# Swapping residues in a minibinder for archaemetzincin

The target is archaemetzincin from Thermoprotei.

Target sequence: MIFEVLPIELRTHSLVEVVKNLLVDVFEASVVVLPYVHAPQEFENVYRRQYDGLKLLNWSSRLRTTSTSILVGVADLDAYVPGLNFIFGIADPKEGVALVFLKRLRDSNELVGTKYVSRIKKEVLHEVGHVLGLRHCSNRRCVMAFSNSIYDTDFKEFKYCYKCYDLLIRLGYRVHRTYMLEQ

Starting binder: QKKSYIYIYGRINPNDPEAIREFLEFLLRLIRHMEENGDDSELIVFVRLDDDDDDDDDVVIFRIQ

Computed backbone of the complex, before any changes:
């Protein structure tokens, strides 16, 4: 399994390494970090100060270097689709691409790094899970659980429940056993 | 082969009818584009209501076959 990590407007080297190492550790995968890119300025709505999430998705899918890789775009910007105030992520499993938008994962009351990094890891594993064929899970501790709020995101773990884990294995993916929830 | 879908997480103001209309129009455009390309994928969209402190848990899910 090959992941391509694309840093979009993300200069924080340590966060790129967190995502790379997460994907290596969880999926026993080959991970390539693609060159840093700027988001095309024409995709920014200057009145909203936000980027069009669907345009970013379609654009970034063309940056994938192989047809069998999964592109994980990690974007340090704010994004929307028409009618929504903002989005946390957008994915197209058919094209093998997922984007995670970091700006709304920051909490003004959060201590530096720890909770923010944890949220990034959970969102990345959640979006990758969708690209690999997982749906939302009813186990509230599973990373595939639907989150109604940041509290729900903070409650779930960055591990797959045994059902989601087993499905990934049966679909032919390698997932390290330490990322399966106990019980 | 796997079915494809667009997966969107976001927030909408339920007391803004123009935002709701704009979002529904966006979804219709996306659905028409998928139909024109013979795409039998599912469209899955998760939208949380953003404004009331009373009940803020609602999610809208669209699935197109």
């Amino acid at each position: 399994m090959i992941f391509e990590v694309l840093p979009i407007e993300l200069r924080t080297h340590s966060l790129v390494e967190v995502v790379k190492n997460l994907l290596v550790d969880v999926f026993e995968a080959s991970v390539v970090v693609l060159p840093y890119v700027h988001a095309p300025q024409e995709f920014e709505n200057v009145y909203r100060r936000q980027y069009d999430g669907l345009k970013l998705l379609n654009w970034s899918s063309r940056l994938r270097t192989t047809s069998t890789s999964i592109l994980v775009g990690v974007a340090d910007l704010d994004a929307y689709v028409p009618g929504l105030n903002f989005i946390f992520g957008i994915a197209d499993p058919k094209e093998g691409v997922a984007l995670v938008f970091l700006k709304r994962l920051r909490d003004s009351n959060e201590l530096v790094g720890t909770k923010y990094v944890s949220r990034i890891k959970k969102e990345v594993l959640h979006e990758v899970g969708h690209v690999l064929g997982l749906r939302h899970c009813s186990n509230r501790r599973c990373v595939m659980a639907f989150s109604n709020s940041i509290y729900d995101t903070d409650f779930k773990e960055f591990k797959y429940c045994y059902k989601c884990y087993d499905l990934l294995i049966r679909l032919g993916y390698r997932v390290h056993r330490t990322y399966m929830l106990e019980q | 082969q796997k079915k494809s879908y667009i997966y969107i997480y976001g927030r909408i103001n339920p007391n803004d009818p123009e935002a709701i209309r704009e979002f529904l129009e966006f979804l219709l455009r996306l659905i028409r584009h998928m139909e024109e390309n013979g795409d039998d994928s599912e469209l899955i969209v998760f939208v949380r209501l953003d404004d009331d402190d009373d009940d803020d848990d609602d999610v809208v899910i669209f699935r197109i076959q």

All structures and binding outcomes here come from computation, and none has been measured.

## Trial 1

In the starting binder, our first template, Tyr5 rests on target His130, and Phe26 on target Leu54, Val81 and Pro82. What follows from p.Tyr5Val with p.Phe26Ser?

The pair is predicted to impair binding and is dropped. The model finds no reliable placement for this binder. Replacing two aromatic rings with small side chains probably removes useful packing, though their shares cannot be separated.

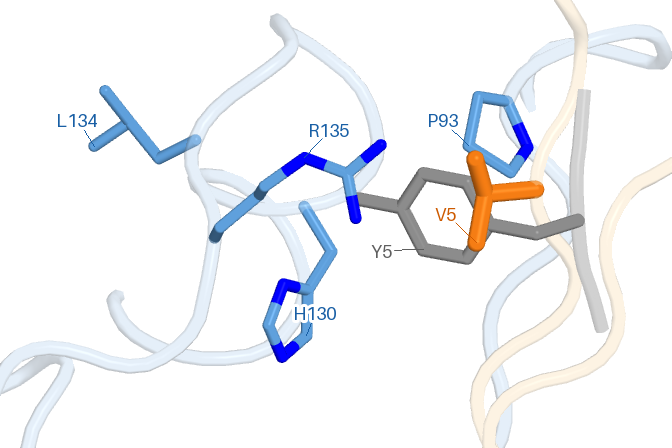
The p.Tyr5Val site with target His130 and Arg135, showing the old side chain in gray, the new in orange and target residues in blue. These views use one predicted model apiece and draw its polar contacts as dashes; some don't hold up in repeat predictions, and the text doesn't count them.

## Trial 2

Binder Lys2 grazes target Val131, Leu132 and Gly133, while binder Arg48 contacts target Ser149 and hydrogen-bonds to the Asn148 backbone. Do p.Lys2Arg and p.Arg48His matter?

Predicted binding is about the same, so the template stays. Arg2 hydrogen-bonds to target Tyr173, and His48 to the backbone of target Ser147. These loops seem to trade polar contacts of similar worth.

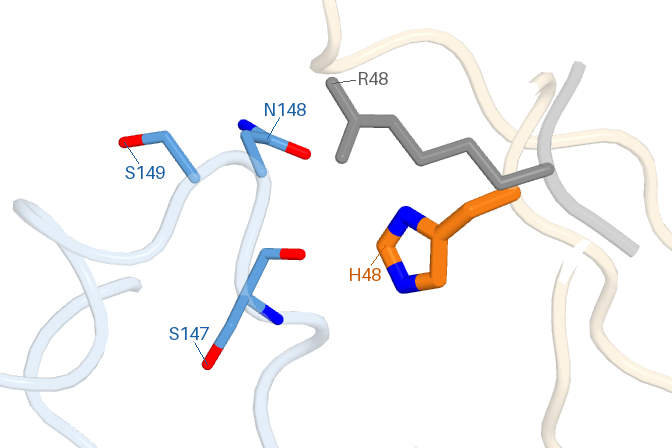
The p.Arg48His site beside target Ser147, Asn148 and Ser149.

## Trial 3

What do p.Arg11Pro, p.Arg29Phe, p.Arg48Glu and p.Asp57Ile do together? Binder Arg11 makes backbone hydrogen bonds with target Asn85 and Phe86, Arg29 brushes target Pro82, and Arg48 bonds to target Asn148, which Asp57 just reaches.

The score hardly moves, and the swaps are set aside. Pro11, which lacks an amide hydrogen, still touches target Phe86 but loses the backbone bonds. Glu48 bonds to target His136 and lies against Phe146, perhaps offsetting that loss.

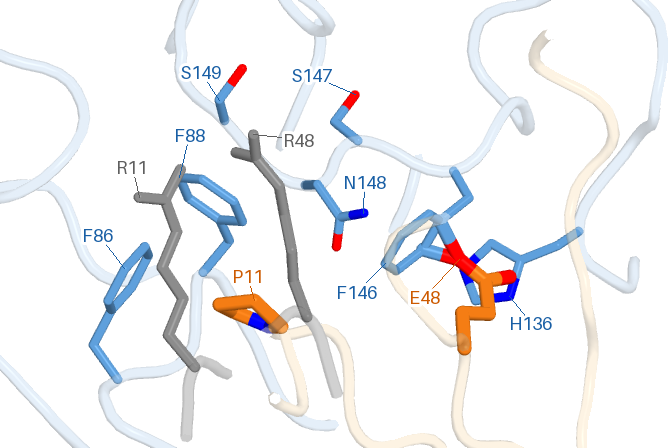
Swaps p.Arg11Pro and p.Arg48Glu with target Phe86, His136, Phe146 and Asn148.

## Trial 4

Binder Ile6 sits on target Ile90, Phe23 covers target Pro82, Gly83 and Leu84, and Glu42 forms a salt bridge with target Arg135. How do p.Ile6Glu, p.Phe23Lys and p.Glu42Asp fare?

This design is less likely to bind, by the model, and is discarded. No trustworthy complex emerges. A plausible cause is the placing of charges against nonpolar surfaces, where they would shed water without gaining a partner.

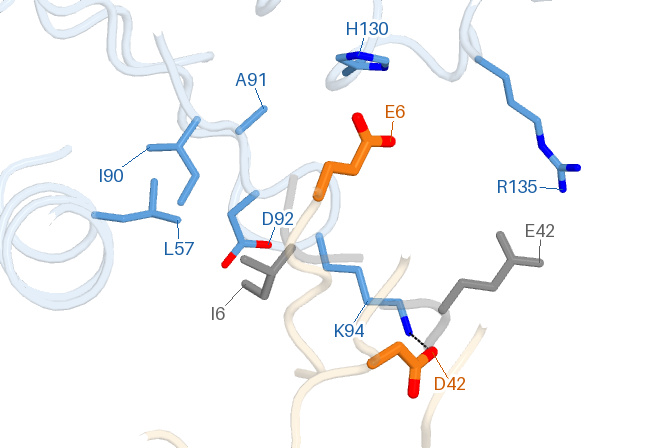
Swaps p.Ile6Glu and p.Glu42Asp with target Ile90 and Arg135.

## Trial 5

What about p.Tyr9Met, p.Gly10Ala, p.Ser41Phe and p.Phe46Leu? Binder Tyr9 pairs its backbone with target Phe88 and Gly89, and Phe46 meets target His136 and Phe146. Gly10 skims the target loop around Phe86, and Ser41 skims target Lys94.

The set is expected to hurt, leaving the template in place. Its bound arrangement is uncertain. Lost aromatic surface could be responsible, as could reduced backbone freedom at position 10.

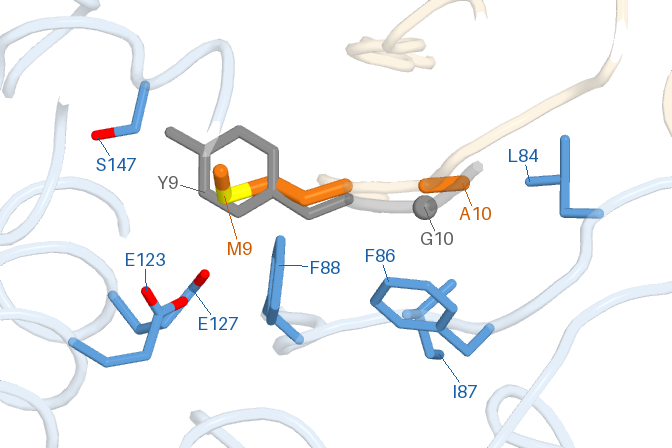
Swaps p.Tyr9Met and p.Gly10Ala near target Phe86, Ile87 and Phe88.

## Trial 6

Binder Tyr7 hydrogen-bonds to target His126, His130 and His136, and Phe26 lies on target Leu54, Val81 and Pro82. Binder Lys2 and Ala19 make only glancing contacts. How does the model judge p.Lys2Tyr, p.Tyr7Asp, p.Ala19Leu and p.Phe26Leu?

The variant is inferior by the score and is not kept. Its contacts cannot be read reliably, but a short, charged aspartate is probably a poor substitute for the broad ring at position 7.

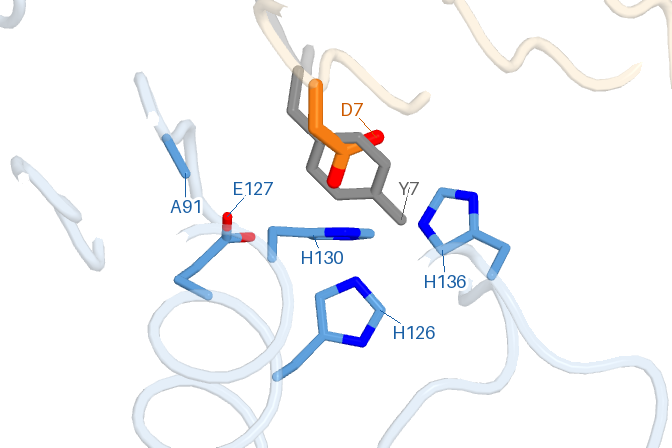
The p.Tyr7Asp site among target His126, Glu127, His130 and His136.

## Trial 7

What happens with p.Tyr5Leu, p.Phe26Ala and p.Ile44Val? Binder Tyr5 touches target His130, Phe26 covers the patch around target Leu54, and Ile44 scarcely reaches target Arg135.

These swaps are predicted to impair binding, so the template stands. The model cannot settle on a complex. All three side chains shrink with nothing added to fill the space, which may leave the interface poorly packed.

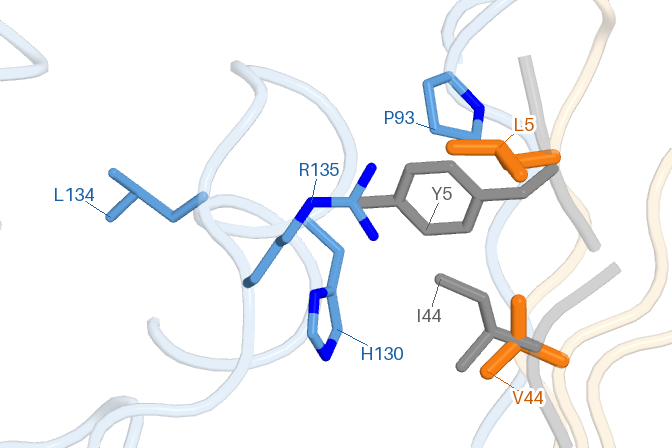
Swaps p.Tyr5Leu and p.Ile44Val with target His130 and Arg135.

## Trial 8

The ring of binder Tyr9 lies against target Phe88 and Phe146, His33 has no lasting target contact, and Arg48 bonds to target Asn148. What comes of p.Tyr9Asp, p.His33Glu and p.Arg48Gln?

Together they are predicted to improve binding, and this design becomes the template. Asp9 keeps the backbone pairing and hydrogen-bonds to target His136, Gln48 rests on target Phe146, and Glu33 stays free. Archaemetzincins are zinc metalloproteases whose metal is held by three histidines. A carboxylate may suit that histidine cluster despite the nearby negative charges of target Glu123 and Glu127, although its effect is not isolated.

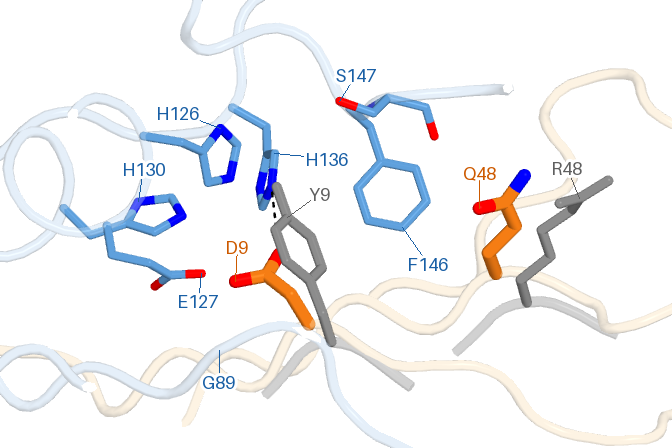
Swaps p.Tyr9Asp and p.Arg48Gln with target Glu127, His136 and Phe146.

## Trial 9

Binder Ile6 contacts target Ile90, Asn13 brushes target Asn85, and Phe46 leans on target His136. Where do p.Ile6Gln, p.Asn13Tyr and p.Phe46Met lead?

By the model, the result is far less likely to bind, and it is rejected. No dependable placement is found. As in trial 4, a polar residue at position 6 is a suspect, though the other swaps may contribute.

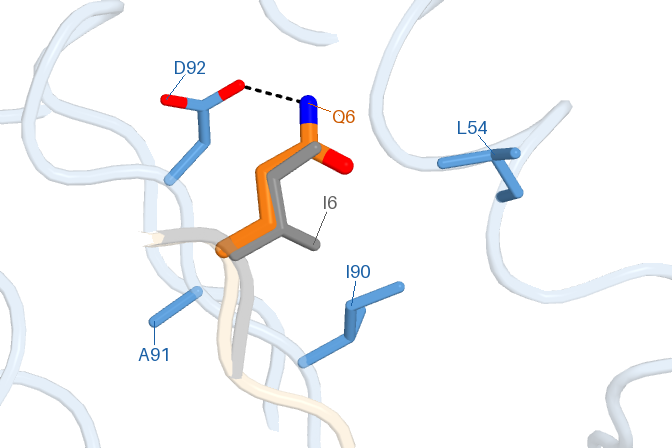
The p.Ile6Gln site near target Leu54 and Ile90.

## Trial 10

Binder Asp9 bonds to target His136 and pairs with Phe88 and Gly89, while binder Asp55 has no steady target partner. What is the effect of p.Asp9Glu with p.Asp55Asn?

Expected binding is essentially unchanged, and the template keeps both aspartates. The longer Glu9 bonds to target His126, His130 and His136 but loses the backbone bond to Gly89. Either acid seems to fit, with gain and loss perhaps cancelling.

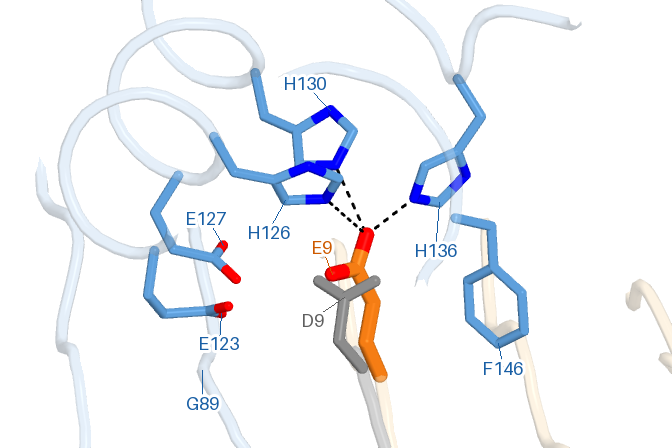
The p.Asp9Glu site with target Gly89, His126, His130 and His136.

## Trial 11

How do p.Ile6Leu and p.Glu22Gln perform, given that binder Ile6 sits on target Ile90 and binder Glu22 on target Pro82 and Gly83?

They are expected to help greatly, and both enter the template. Leu6 reaches target Leu54 as well as Ile90, and Gln22 hydrogen-bonds to the backbone of target Gly83. Leucine branches farther from the backbone than isoleucine, and glutamine can donate a hydrogen bond where charged glutamate cannot. Either difference, or both, could explain the gain.

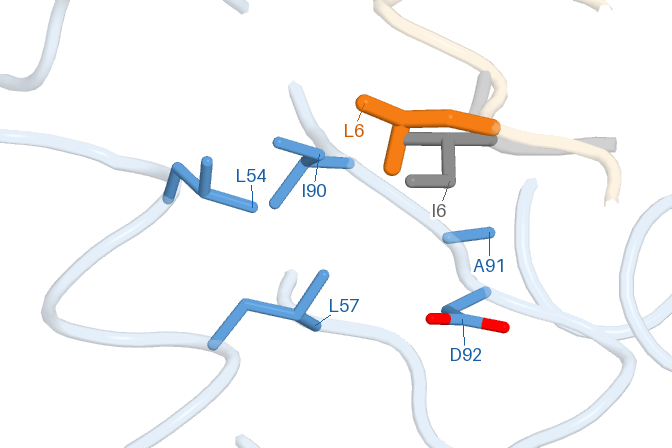
The p.Ile6Leu site with target Leu54, Leu57 and Ile90.

## Trial 12

Binder Tyr5 now rests on target Pro93, Leu6 on target Leu54 and Ile90, and Gln48 on target Phe146. What results from p.Tyr5Arg, p.Leu6Met and p.Gln48Val?

The design is far inferior by the score and is abandoned. Arg5 only grazes target Asp92 and Pro93, Met6 adds target Leu57 and Asp92, and Val48 retains target Phe146. Binder Asp9 loses its packing against target Phe88 and Gly89, so the strand may sit less well despite methionine's wider reach.

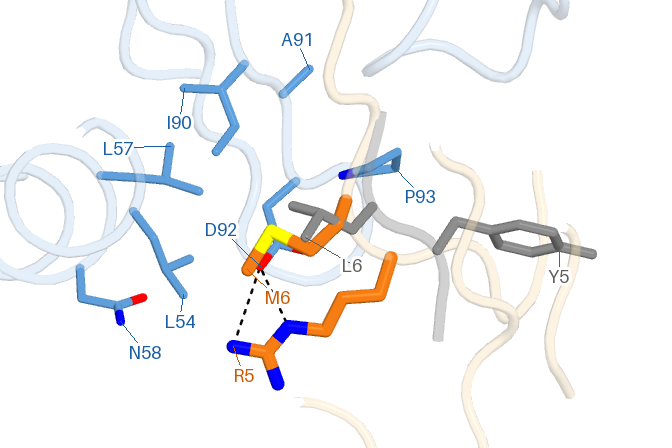
Swaps p.Leu6Met and p.Tyr5Arg with target Leu54, Leu57, Ile90 and Pro93.

## Trial 13

What should we expect of p.Leu6Ile, p.Tyr7Phe and p.Arg11Ala? In the template, Leu6 touches target Leu54 and Ile90, Tyr7 lies on target Pro93, His130 and Arg135, and Arg11 bonds to target Asn148.

The combination is predicted to impair binding severely and is not carried forward. Ile6 shifts to target Leu57 and Asp92, Phe7 preserves the tyrosine's contacts, and Ala11 makes backbone bonds with target Asn85 and Phe86. The loss fits a preference for leucine at position 6, without proving one.

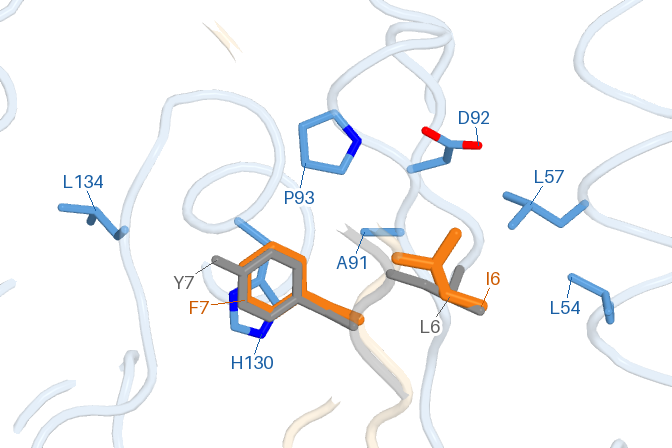
Swaps p.Tyr7Phe and p.Leu6Ile with target Leu54, Leu57, Pro93 and His130.

## Trial 14

Binder Tyr5 and Tyr7 both touch target Pro93, and Tyr7 also pairs with the backbone of target Ala91. How do p.Tyr5Pro and p.Tyr7Phe turn out?

They are expected to hurt badly, so the template is retained. Phe7 holds the same contacts, but Pro5 only skims target Ala91 and Pro93. Binder Leu6 loses target Leu54, and Asp9 its packing against target Phe88 and Gly89. Proline may disturb the strand in this particular design, though the contacts do not settle the cause.

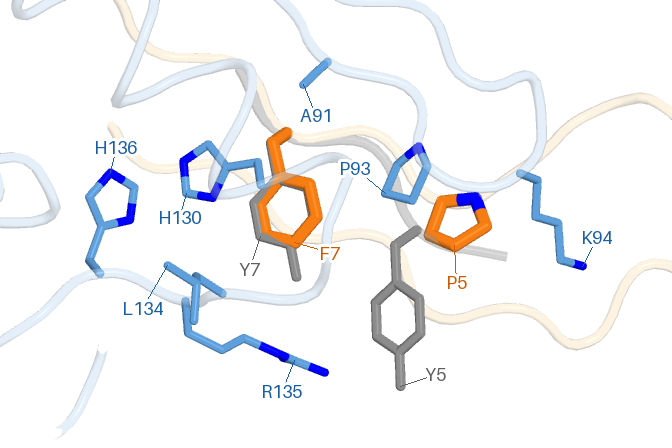
Swaps p.Tyr7Phe and p.Tyr5Pro with target Ala91, Pro93 and His130.

## Trial 15

On the binder helix, Phe26 covers target Leu54, Val81 and Pro82, and Leu30 touches target Leu54. Binder Ile12 meets target Leu84, and Tyr7 target Pro93, His130 and Arg135. What do p.Tyr7Phe, p.Ile12Leu, p.Phe26Ala and p.Leu30Phe produce?

This design is more likely to bind, by the model, and becomes the template. Phe7 and Leu12 keep their predecessors' contacts. Ala26 touches only target Pro82, while Phe30 spreads over target Leu54, Leu57 and Asn58. Binder Asp9 now bonds to target His126, His130 and His136. The new ring at 30 may compensate for the one removed at 26, a replacement missing in trial 7, but no swap can take sole credit.

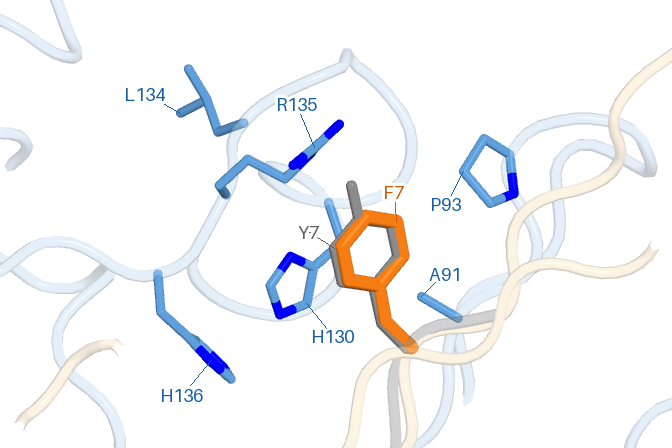
The p.Tyr7Phe site with target Pro93, His130 and Arg135.

## Trial 16

Binder Tyr5 still lies on target Pro93, and binder Asp52 makes no persistent target contact. What changes with p.Tyr5Pro and p.Asp52Ser?

The two designs are about level by the score, and the template stays. Pro5 rests on target Pro93, and Ser52 remains unengaged. Proline's keeping that contact here, unlike in trial 14, suggests that its cost depends on the surrounding sequence.

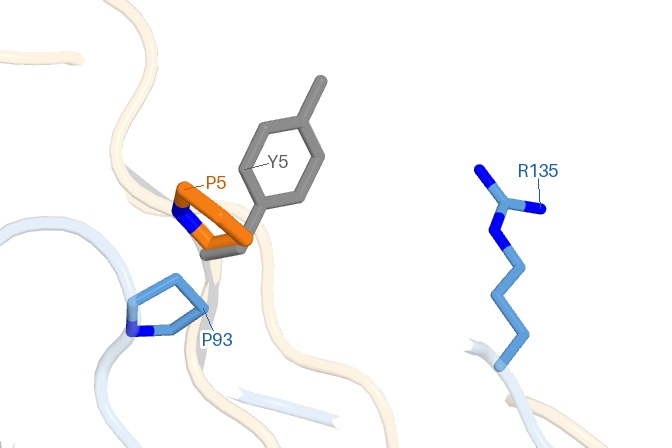
The p.Tyr5Pro site with target Pro93 and Arg135.

## The final design and what the target wants

The best design comes from trial 15 and also carries the swaps of trials 8 and 11. It is far superior to the start by the score, and its interface is modelled with confidence.

Final binder: QKKSYLFIDGRLNPNDPEAIRQFLEALLRFIREMEENGDDSELIVFVQLDDDDDDDDDVVIFRIQ

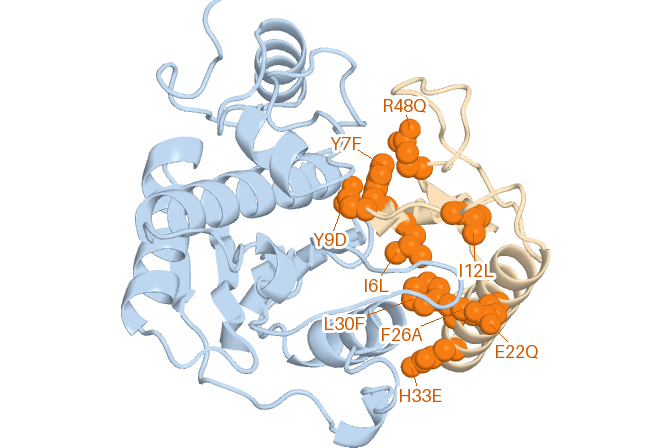
The whole final complex, with the target pale blue, the binder pale orange and side chains that differ from the start as orange spheres.

The predictions favor a binder strand that pairs its backbone with target Ala91 through position 7, and with target Phe88 and Gly89 through position 9. Along it, they favor leucine at 6 and isoleucine at 8 against target Ile90, an aromatic ring at 7, and an acid at 9 facing the target histidines.

On the binder helix, the favored design has a hydrogen-bonding glutamine at 22 for target Gly83, a ring at 23 for target Val81 and Leu84, and a ring at 30 for target Leu54 and Leu57. Binder loop position 48 appears to accept several polar residues.

The predictions argue against polar or charged residues at binder position 6, a charge at 7 or 23, and shrinking position 26 without adding bulk nearby. These preferences are inferred from grouped swaps, and each may depend on its neighbors.